Designing a minibinder against a YcnI-like protein

The target is a YcnI-like domain-containing protein from Hyphomicrobiales.

Target sequence: MPSCAFVAVLSLSTFNIASAHVTLDKKEVAIGSFYKAVLTVPHGCDGSPTVKIAVQIPEGVISVKPMVKPGWTIEIKRGAYAKPYSFLHGAKFTEGPKEIVWSGGALPDGYFDEFILQTFVAGELTPGTTLYFPVTQTCQKGEHRWVQVPSAGKPDEHLGEPAPAIKLIPAASKGH

Starting binder: QEKFKFTPEELREKGIAFISYQNLRAVLGDEAKEFFQKKYGLTEEEMKQFEKDYRAYQKLLKEEQ

Predicted structure:
């Protein structure tokens, strides 16, 4: 009897914290692999619907394609990379998408949605690195800027508006 | 208010730039500064000021804990 009440309270606290932020579904990604980046948007801005999502693509994440999204206009802003990156074991990419903008839709505050990119995480990157996907969420009234990063040495630090991130892990042992 | 040296708009704009710089540092190491400075056409003084603001921004985030 008493133990059930304690467990229920702890569960609710954990779930509510996780559902408040714009997040990436998968947070650990092997270098040299495809990565489907799924940005989950769980609410608007103080009740106001979301009408625009803009994500910045970190250096070293290449071959980026947004999933089609009916009801939204998708803008792909391209730019030069700091250096060439290998796509698989073939072509070197020197430029590509640096920002994806979904606009012109309406995501009511009472609903969630996903904004999805197919990407490739270059094999030249260093395992143990954290890469951030800063997000600007614009509502009919107000905005959220998901741009906070944890302090050095405190990766699990509780932040109000954290930037979505991935941690790079070593390449799969059987790919090479 | 006094703890924040930036207007709300400046913080929003500079936050994106700070994260972009942090990603570049993670990928390029010591070469990130030169690349960032060249990409945005910053003078030596502007880049020095940007890095000072970047450290202030990170300190501000820590103090909100």

Every structure and binding effect described here is computed, not measured.

What happens when the binder takes isoleucine 19 to valine in helix 2 and lysine 33 to alanine in helix 3?

Prediction: The variant ranks better and becomes the incumbent. Val19 keeps isoleucine's contacts with the target's Pro134, Val147 and Val149 and adds Tyr132, although binder Leu61 leaves target Gln148. Position 33 makes no lasting contact either way, so a better hydrophobic fit at 19 is the likelier explanation.

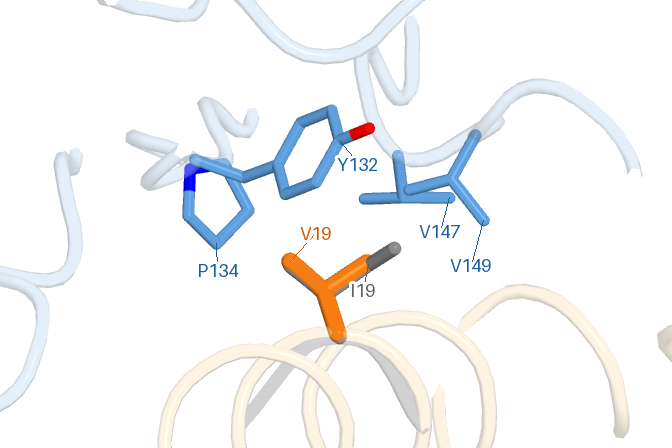
Isoleucine 19 to valine, with the old side chain gray, the new one orange, and target Tyr132, Pro134, Val147 and Val149 blue. Dashes in these pictures mark polar contacts in a single prediction; the discussion ignores those that don't recur across predictions.

How do glycine 15 to asparagine and leucine 24 to alanine, both in helix 2, fare?

Prediction: Binding is expected to be weaker, so the incumbent stays. Asn15 rests on target Val147, which glycine only grazed, but Ala24 loses leucine's packing against target Glu59. Binder Ile16 also leaves target Pro134. The lost packing may outweigh the gain.

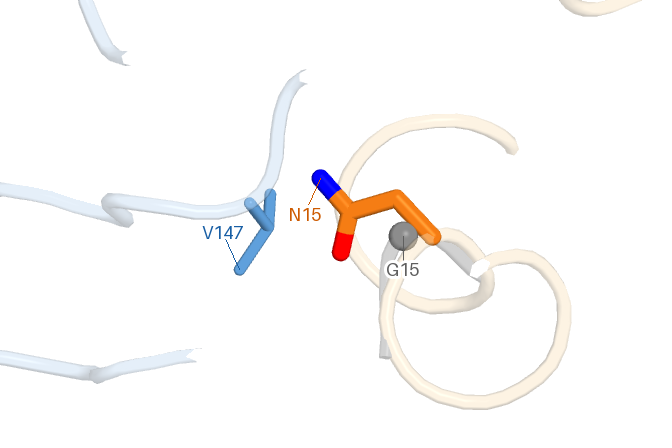
Glycine 15 to asparagine, beside target Val147.

What about isoleucine 16 to valine in helix 2, with glutamine 65 to leucine at the binder's tip?

Prediction: This pair comes out ahead and is carried forward. Val16 still meets target Gln56 but gives up Pro134 and Val147, while residue 65 hardly reaches the target in either form. The contacts do not explain the improvement.

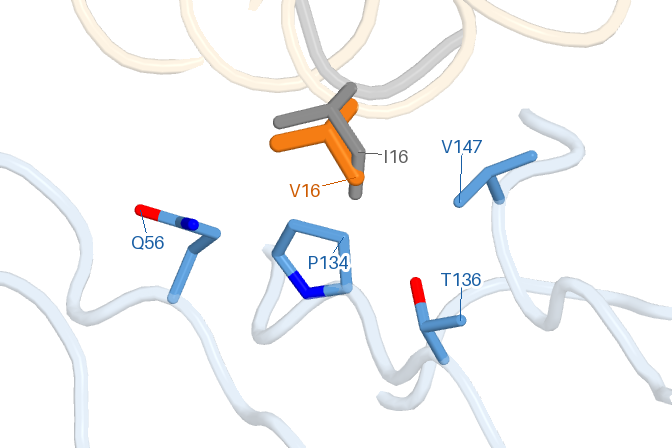
Isoleucine 16 to valine, among target Gln56, Pro134, Thr136 and Val147.

Suppose helix 2 takes glycine 15 to phenylalanine and asparagine 23 to phenylalanine?

Prediction: The variant ranks far worse and is dropped. No reliable bound arrangement emerges. In the incumbent, Asn23 lies against target Pro58 and Tyr132 and hydrogen-bonds to the Tyr132 backbone. A phenylalanine side chain cannot make that bond, and a ring replacing glycine could also crowd target Val147.

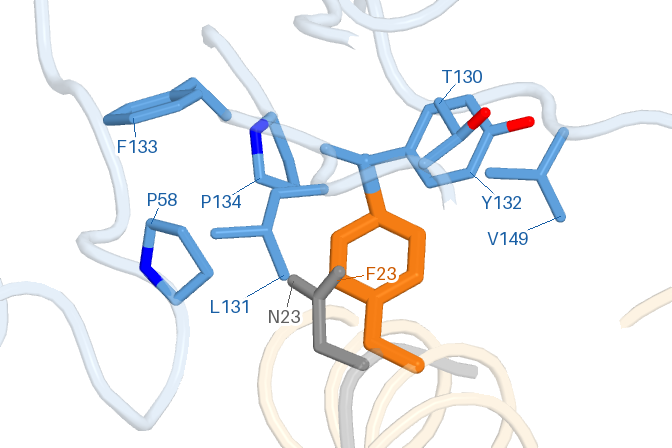
Asparagine 23 to phenylalanine, near target Pro58, Tyr132 and Pro134.

What follows from glutamate 13 to aspartate, in the loop before helix 2, and alanine 26 to leucine, within that helix?

Prediction: Predicted binding is much weaker, and the incumbent stands. The model cannot place this binder with confidence. Glu13 had a salt bridge with target Arg145, and Ala26 just brushed target residues Thr129 to Leu131. Aspartate preserves the charge, which casts more suspicion on leucine's bulk.

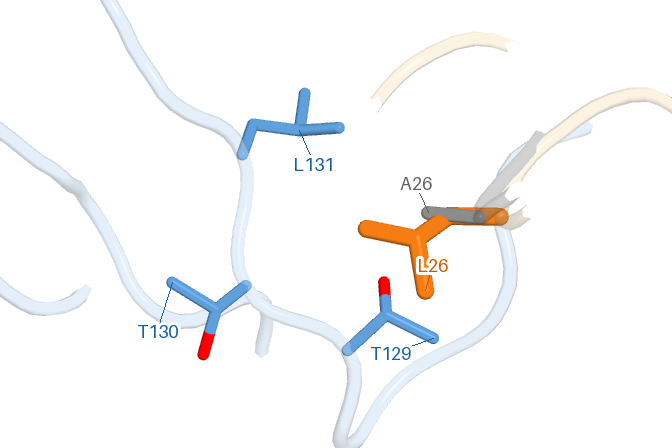
Alanine 26 to leucine, facing target Thr129, Thr130 and Leu131.

And if glutamate 13 to aspartate comes with leucine 65 to glutamine instead?

Prediction: These mutations are predicted to stabilize the complex, and both are kept. Asp13 holds the salt bridge with target Arg145 and no longer sits near Glu143, plausibly easing repulsion between negative charges. Gln65 makes no steady contact, and binder Lys62 gains packing on target Leu159. Since aspartate is acceptable here, Leu26 probably caused the previous setback.

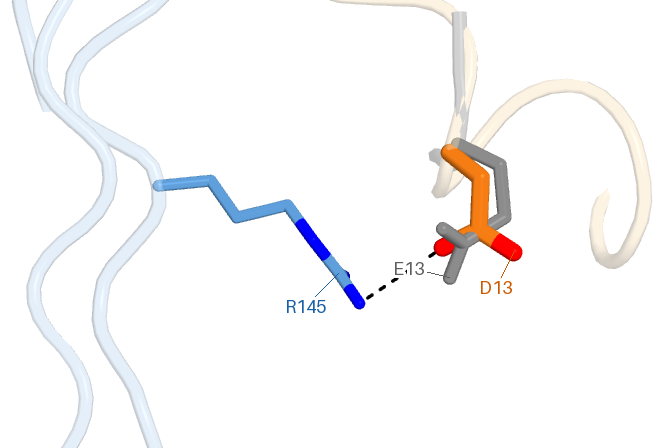
Glutamate 13 to aspartate, beside target Arg145.

Where do lysine 39 to glutamine in helix 3 and lysine 62 to leucine in helix 4 leave the design?

Prediction: The variant ranks better and takes over as incumbent. Leu62 gives up lysine's salt bridge with target Glu157 but stays against Leu159, a natural partner for a hydrophobic side chain. Exposed salt bridges often contribute little. Position 39 has no steady target contact, though its share of the gain cannot be separated.

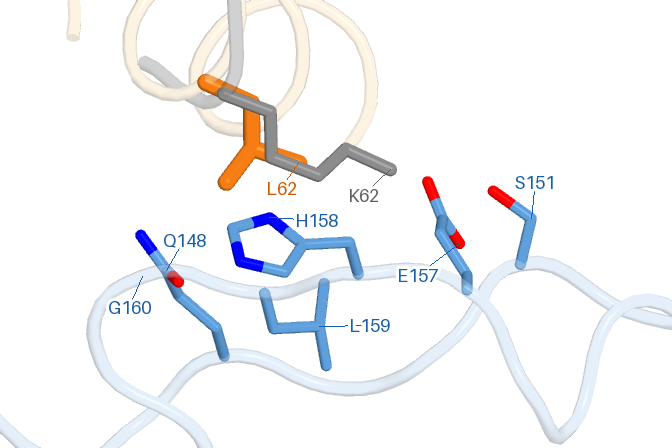
Lysine 62 to leucine, near target Glu157, His158 and Leu159.

What is the effect of valine 27 to lysine in helix 2 and glutamine 58 to threonine in helix 4?

Prediction: The pair falls far behind and is discarded. Its docking is too uncertain to show new contacts. Val27 had nestled against target Glu59, Tyr85 and Leu125, a partly hydrophobic site that may resist a charge. Gln58 had packed on target Gln148 and hydrogen-bonded to the Val149 backbone, perhaps beyond threonine's reach.

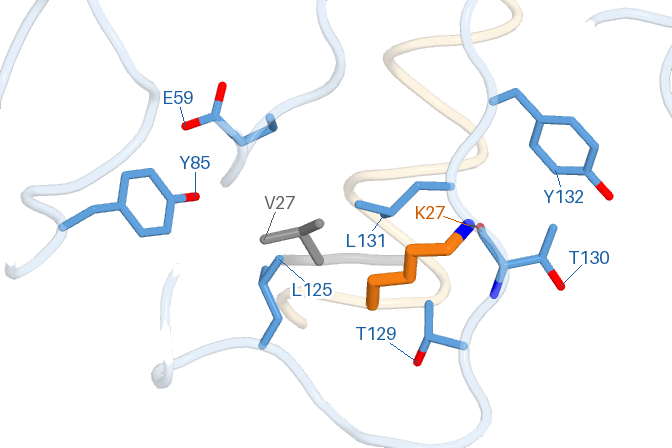
Valine 27 to lysine, among target Glu59, Tyr85 and Leu125.

How does the binder respond to aspartate 13 to serine and leucine 62 to tyrosine?

Prediction: It is expected to be a much weaker binder, so neither mutation stays. Uncharged Ser13 loses the salt bridge to target Arg145, and Tyr62 lies against target His158 instead of Leu159. Either change could account for the drop.

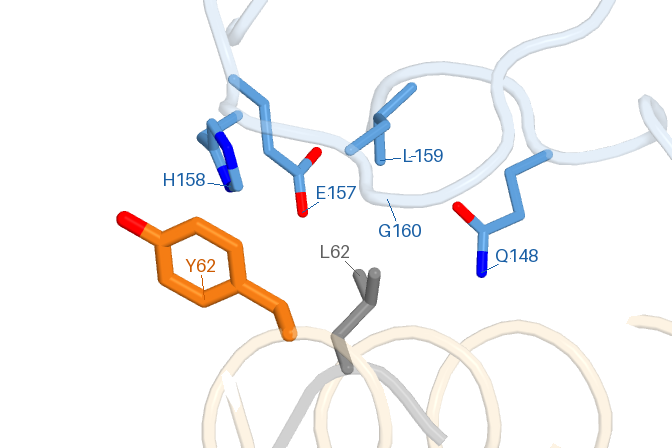
Leucine 62 to tyrosine, near target His158 and Leu159.

What comes of phenylalanine 35 to leucine in helix 3 and leucine 61 to tyrosine in helix 4?

Prediction: This variant ranks far worse than the incumbent. Leu35 touches target Ala82 as phenylalanine did, and Tyr61, like leucine, only skims target Gln148. These contacts leave the result unexplained, though the binder's own packing may suffer.

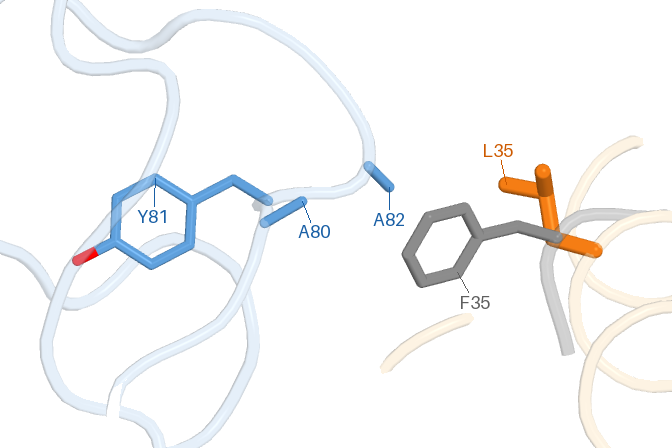
Phenylalanine 35 to leucine, beside target Ala80, Tyr81 and Ala82.

What if the same positions take phenylalanine 35 to lysine and leucine 61 to serine?

Prediction: The mutations are predicted to destabilize the complex greatly and are set aside. Lys35 trades packing on target Ala82 for a hydrogen bond to its backbone, while Ser61 stays marginal. Binder Arg55 gains hydrogen bonds to the backbone of target Val149 and Pro150, yet these evidently do not compensate.

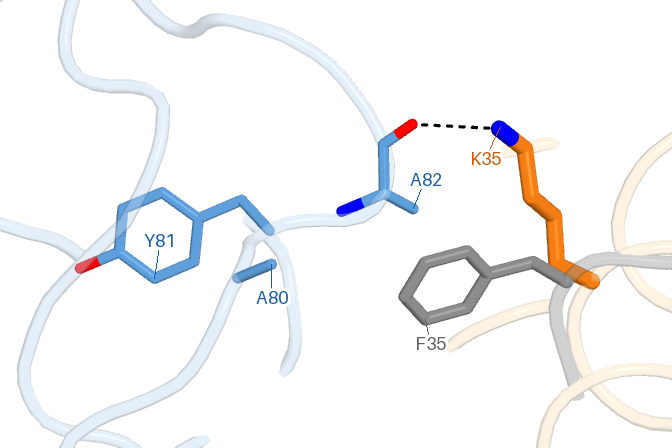
Phenylalanine 35 to lysine, beside target Ala80, Tyr81 and Ala82.

How do arginine 12 to lysine in helix 1 and glutamine 58 to isoleucine compare with the incumbent?

Prediction: They come out far behind. Lys12 keeps arginine's packing and backbone hydrogen bond with target Arg145, with less like-charge proximity. Ile58 still meets target Gln148 but cannot hydrogen-bond to Val149. That loss is the likelier cost, despite new bonds from binder Tyr54 and Arg55 to the nearby target backbone.

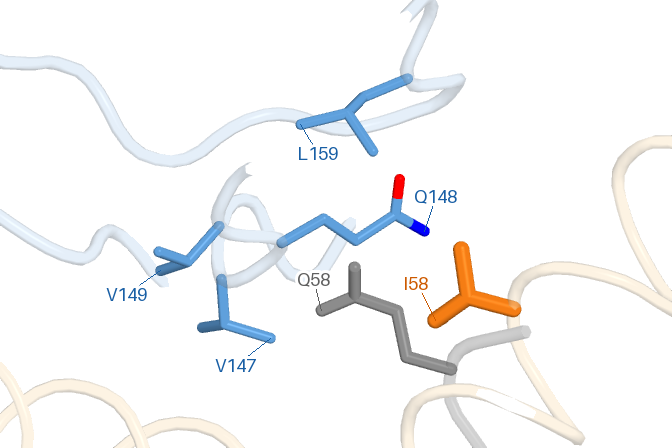
Glutamine 58 to isoleucine, near target Gln148 and Val149.

What do phenylalanine 18 to valine and asparagine 23 to tryptophan do to helix 2?

Prediction: Binding is computed to be far weaker, and the incumbent remains. No dependable complex is found. Valine may be too short to replace Phe18 against target Val149, while tryptophan puts a large ring where Asn23 bonded to the target backbone. Both aromatic replacements at 23 thus accompany an uncertain complex, though neither is tested alone.

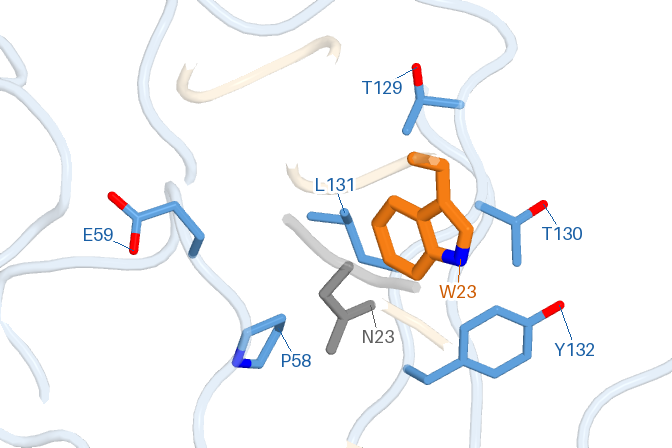
Asparagine 23 to tryptophan, laid onto the earlier design's pose near target Pro58 and Tyr132.

What about phenylalanine 18 to tyrosine with leucine 62 to valine?

Prediction: The ranking is essentially unchanged, and the incumbent is retained. Tyr18 loses steady contact with target Val149, Val62 stays on target Leu159, and binder Gln65 gains a hydrogen bond to target Gln148 and packing on Gly160. The changes may be minor or may cancel.

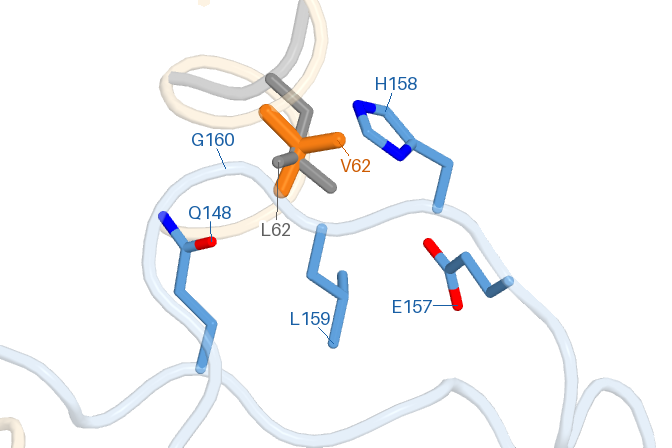
Leucine 62 to valine, near target Gln148, Leu159 and Gly160.

Where does leucine 24 to phenylalanine lead, alongside glutamine 65 to leucine?

Prediction: The variant ranks much worse and is not kept. Phe24 lies on target Glu59 as leucine did, Leu65 loses glutamine's faint contacts, and binder Arg55 bonds to the target's Val149 backbone. Leu65 appeared in an earlier incumbent, so suspicion falls on the ring at 24, though the contacts reveal no cause.

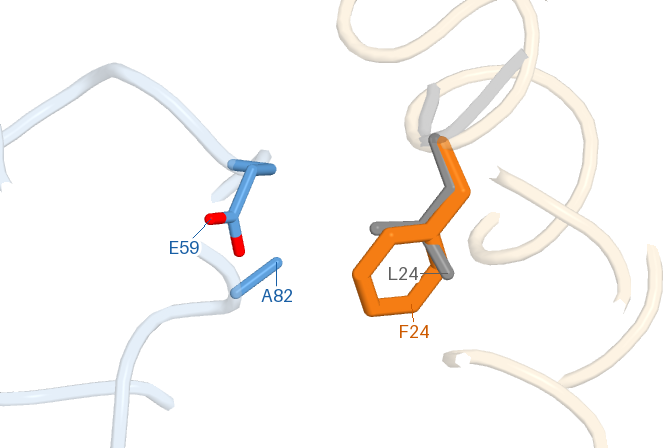
Leucine 24 to phenylalanine, near target Glu59 and Ala82.

And leucine 24 to phenylalanine with valine 27 to asparagine?

Prediction: Predicted binding is far weaker than the incumbent's. Phe24 again meets target Glu59, while Asn27 keeps Leu125 but loses Glu59 and Tyr85. A polar amide may fill this site poorly, but Phe24 could explain the drop too. Binder Arg55 again gains backbone bonds without rescuing the variant.

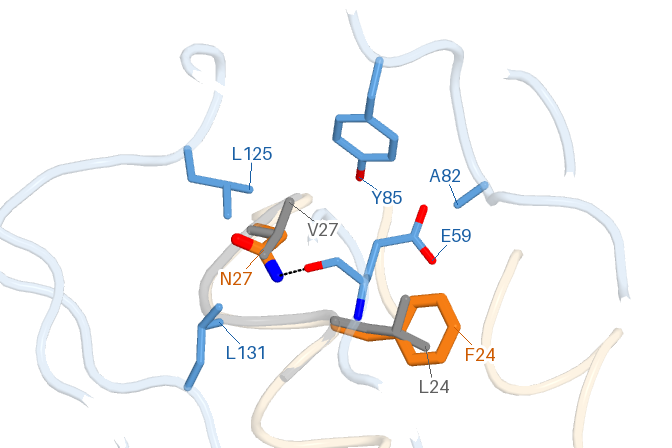
Valine 27 to asparagine and leucine 24 to phenylalanine, near target Glu59, Tyr85 and Leu125.

What results from valine 16 to alanine and alanine 26 to isoleucine?

Prediction: The pair comes out far behind. Ala16 only grazes target Gln56, where valine packed. Ile26 now presses on target Thr129, Leu131 and Tyr132, but given the result with leucine here, this may be crowding rather than useful packing.

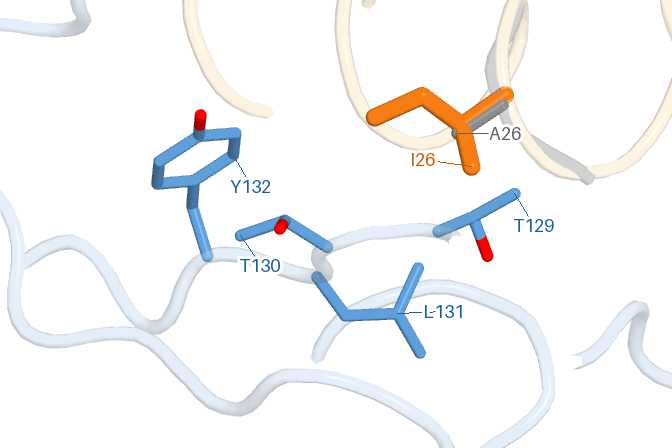
Alanine 26 to isoleucine, against target Thr129, Leu131 and Tyr132.

The best design is therefore the incumbent carrying Asp13, Val16, Val19, Ala33, Gln39 and Leu62, with Gln65 restored. It ranks far better than the starting binder, and its interface is predicted with confidence.

Final binder: QEKFKFTPEELRDKGVAFVSYQNLRAVLGDEAAEFFQKQYGLTEEEMKQFEKDYRAYQKLLLEEQ

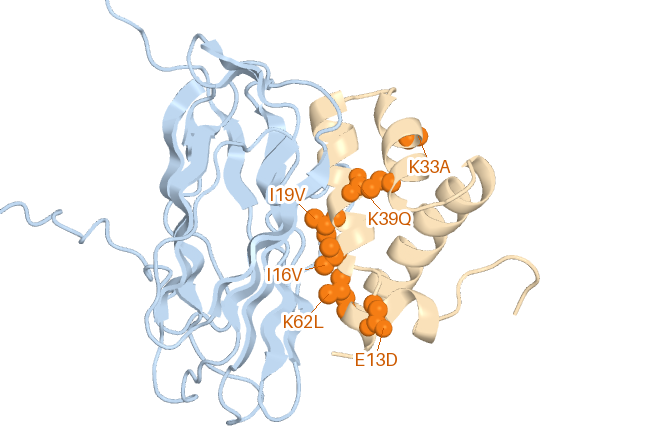
The final complex, with the target pale blue, the binder pale orange, and side chains that differ from the start as orange spheres.

What does this target want from a binder? Paired mutations make individual preferences tentative, but the predictions favor modest hydrophobic side chains along helix 2: Val16 on target Gln56, Val19 on Tyr132, Pro134 and Val147, Leu24 on Glu59, and Val27 on Tyr85 and Leu125. Around them, binder Leu28 and Phe35 cover target Ala82, and a leucine, or perhaps valine, at 62 meets target Leu159. The favored polar anchors are Asp13, with Arg12 alongside, at target Arg145, and the amides of Asn23 and Gln58 at the backbones of target Tyr132 and Val149.

The predictions discourage bulk at binder positions 15 and 26, aromatic rings at 23, 24 and 62, polar or charged residues at 27, and shrinking 16 or 24 to alanine. They favor preserving the close fit and the polar anchors over simply adding contacts.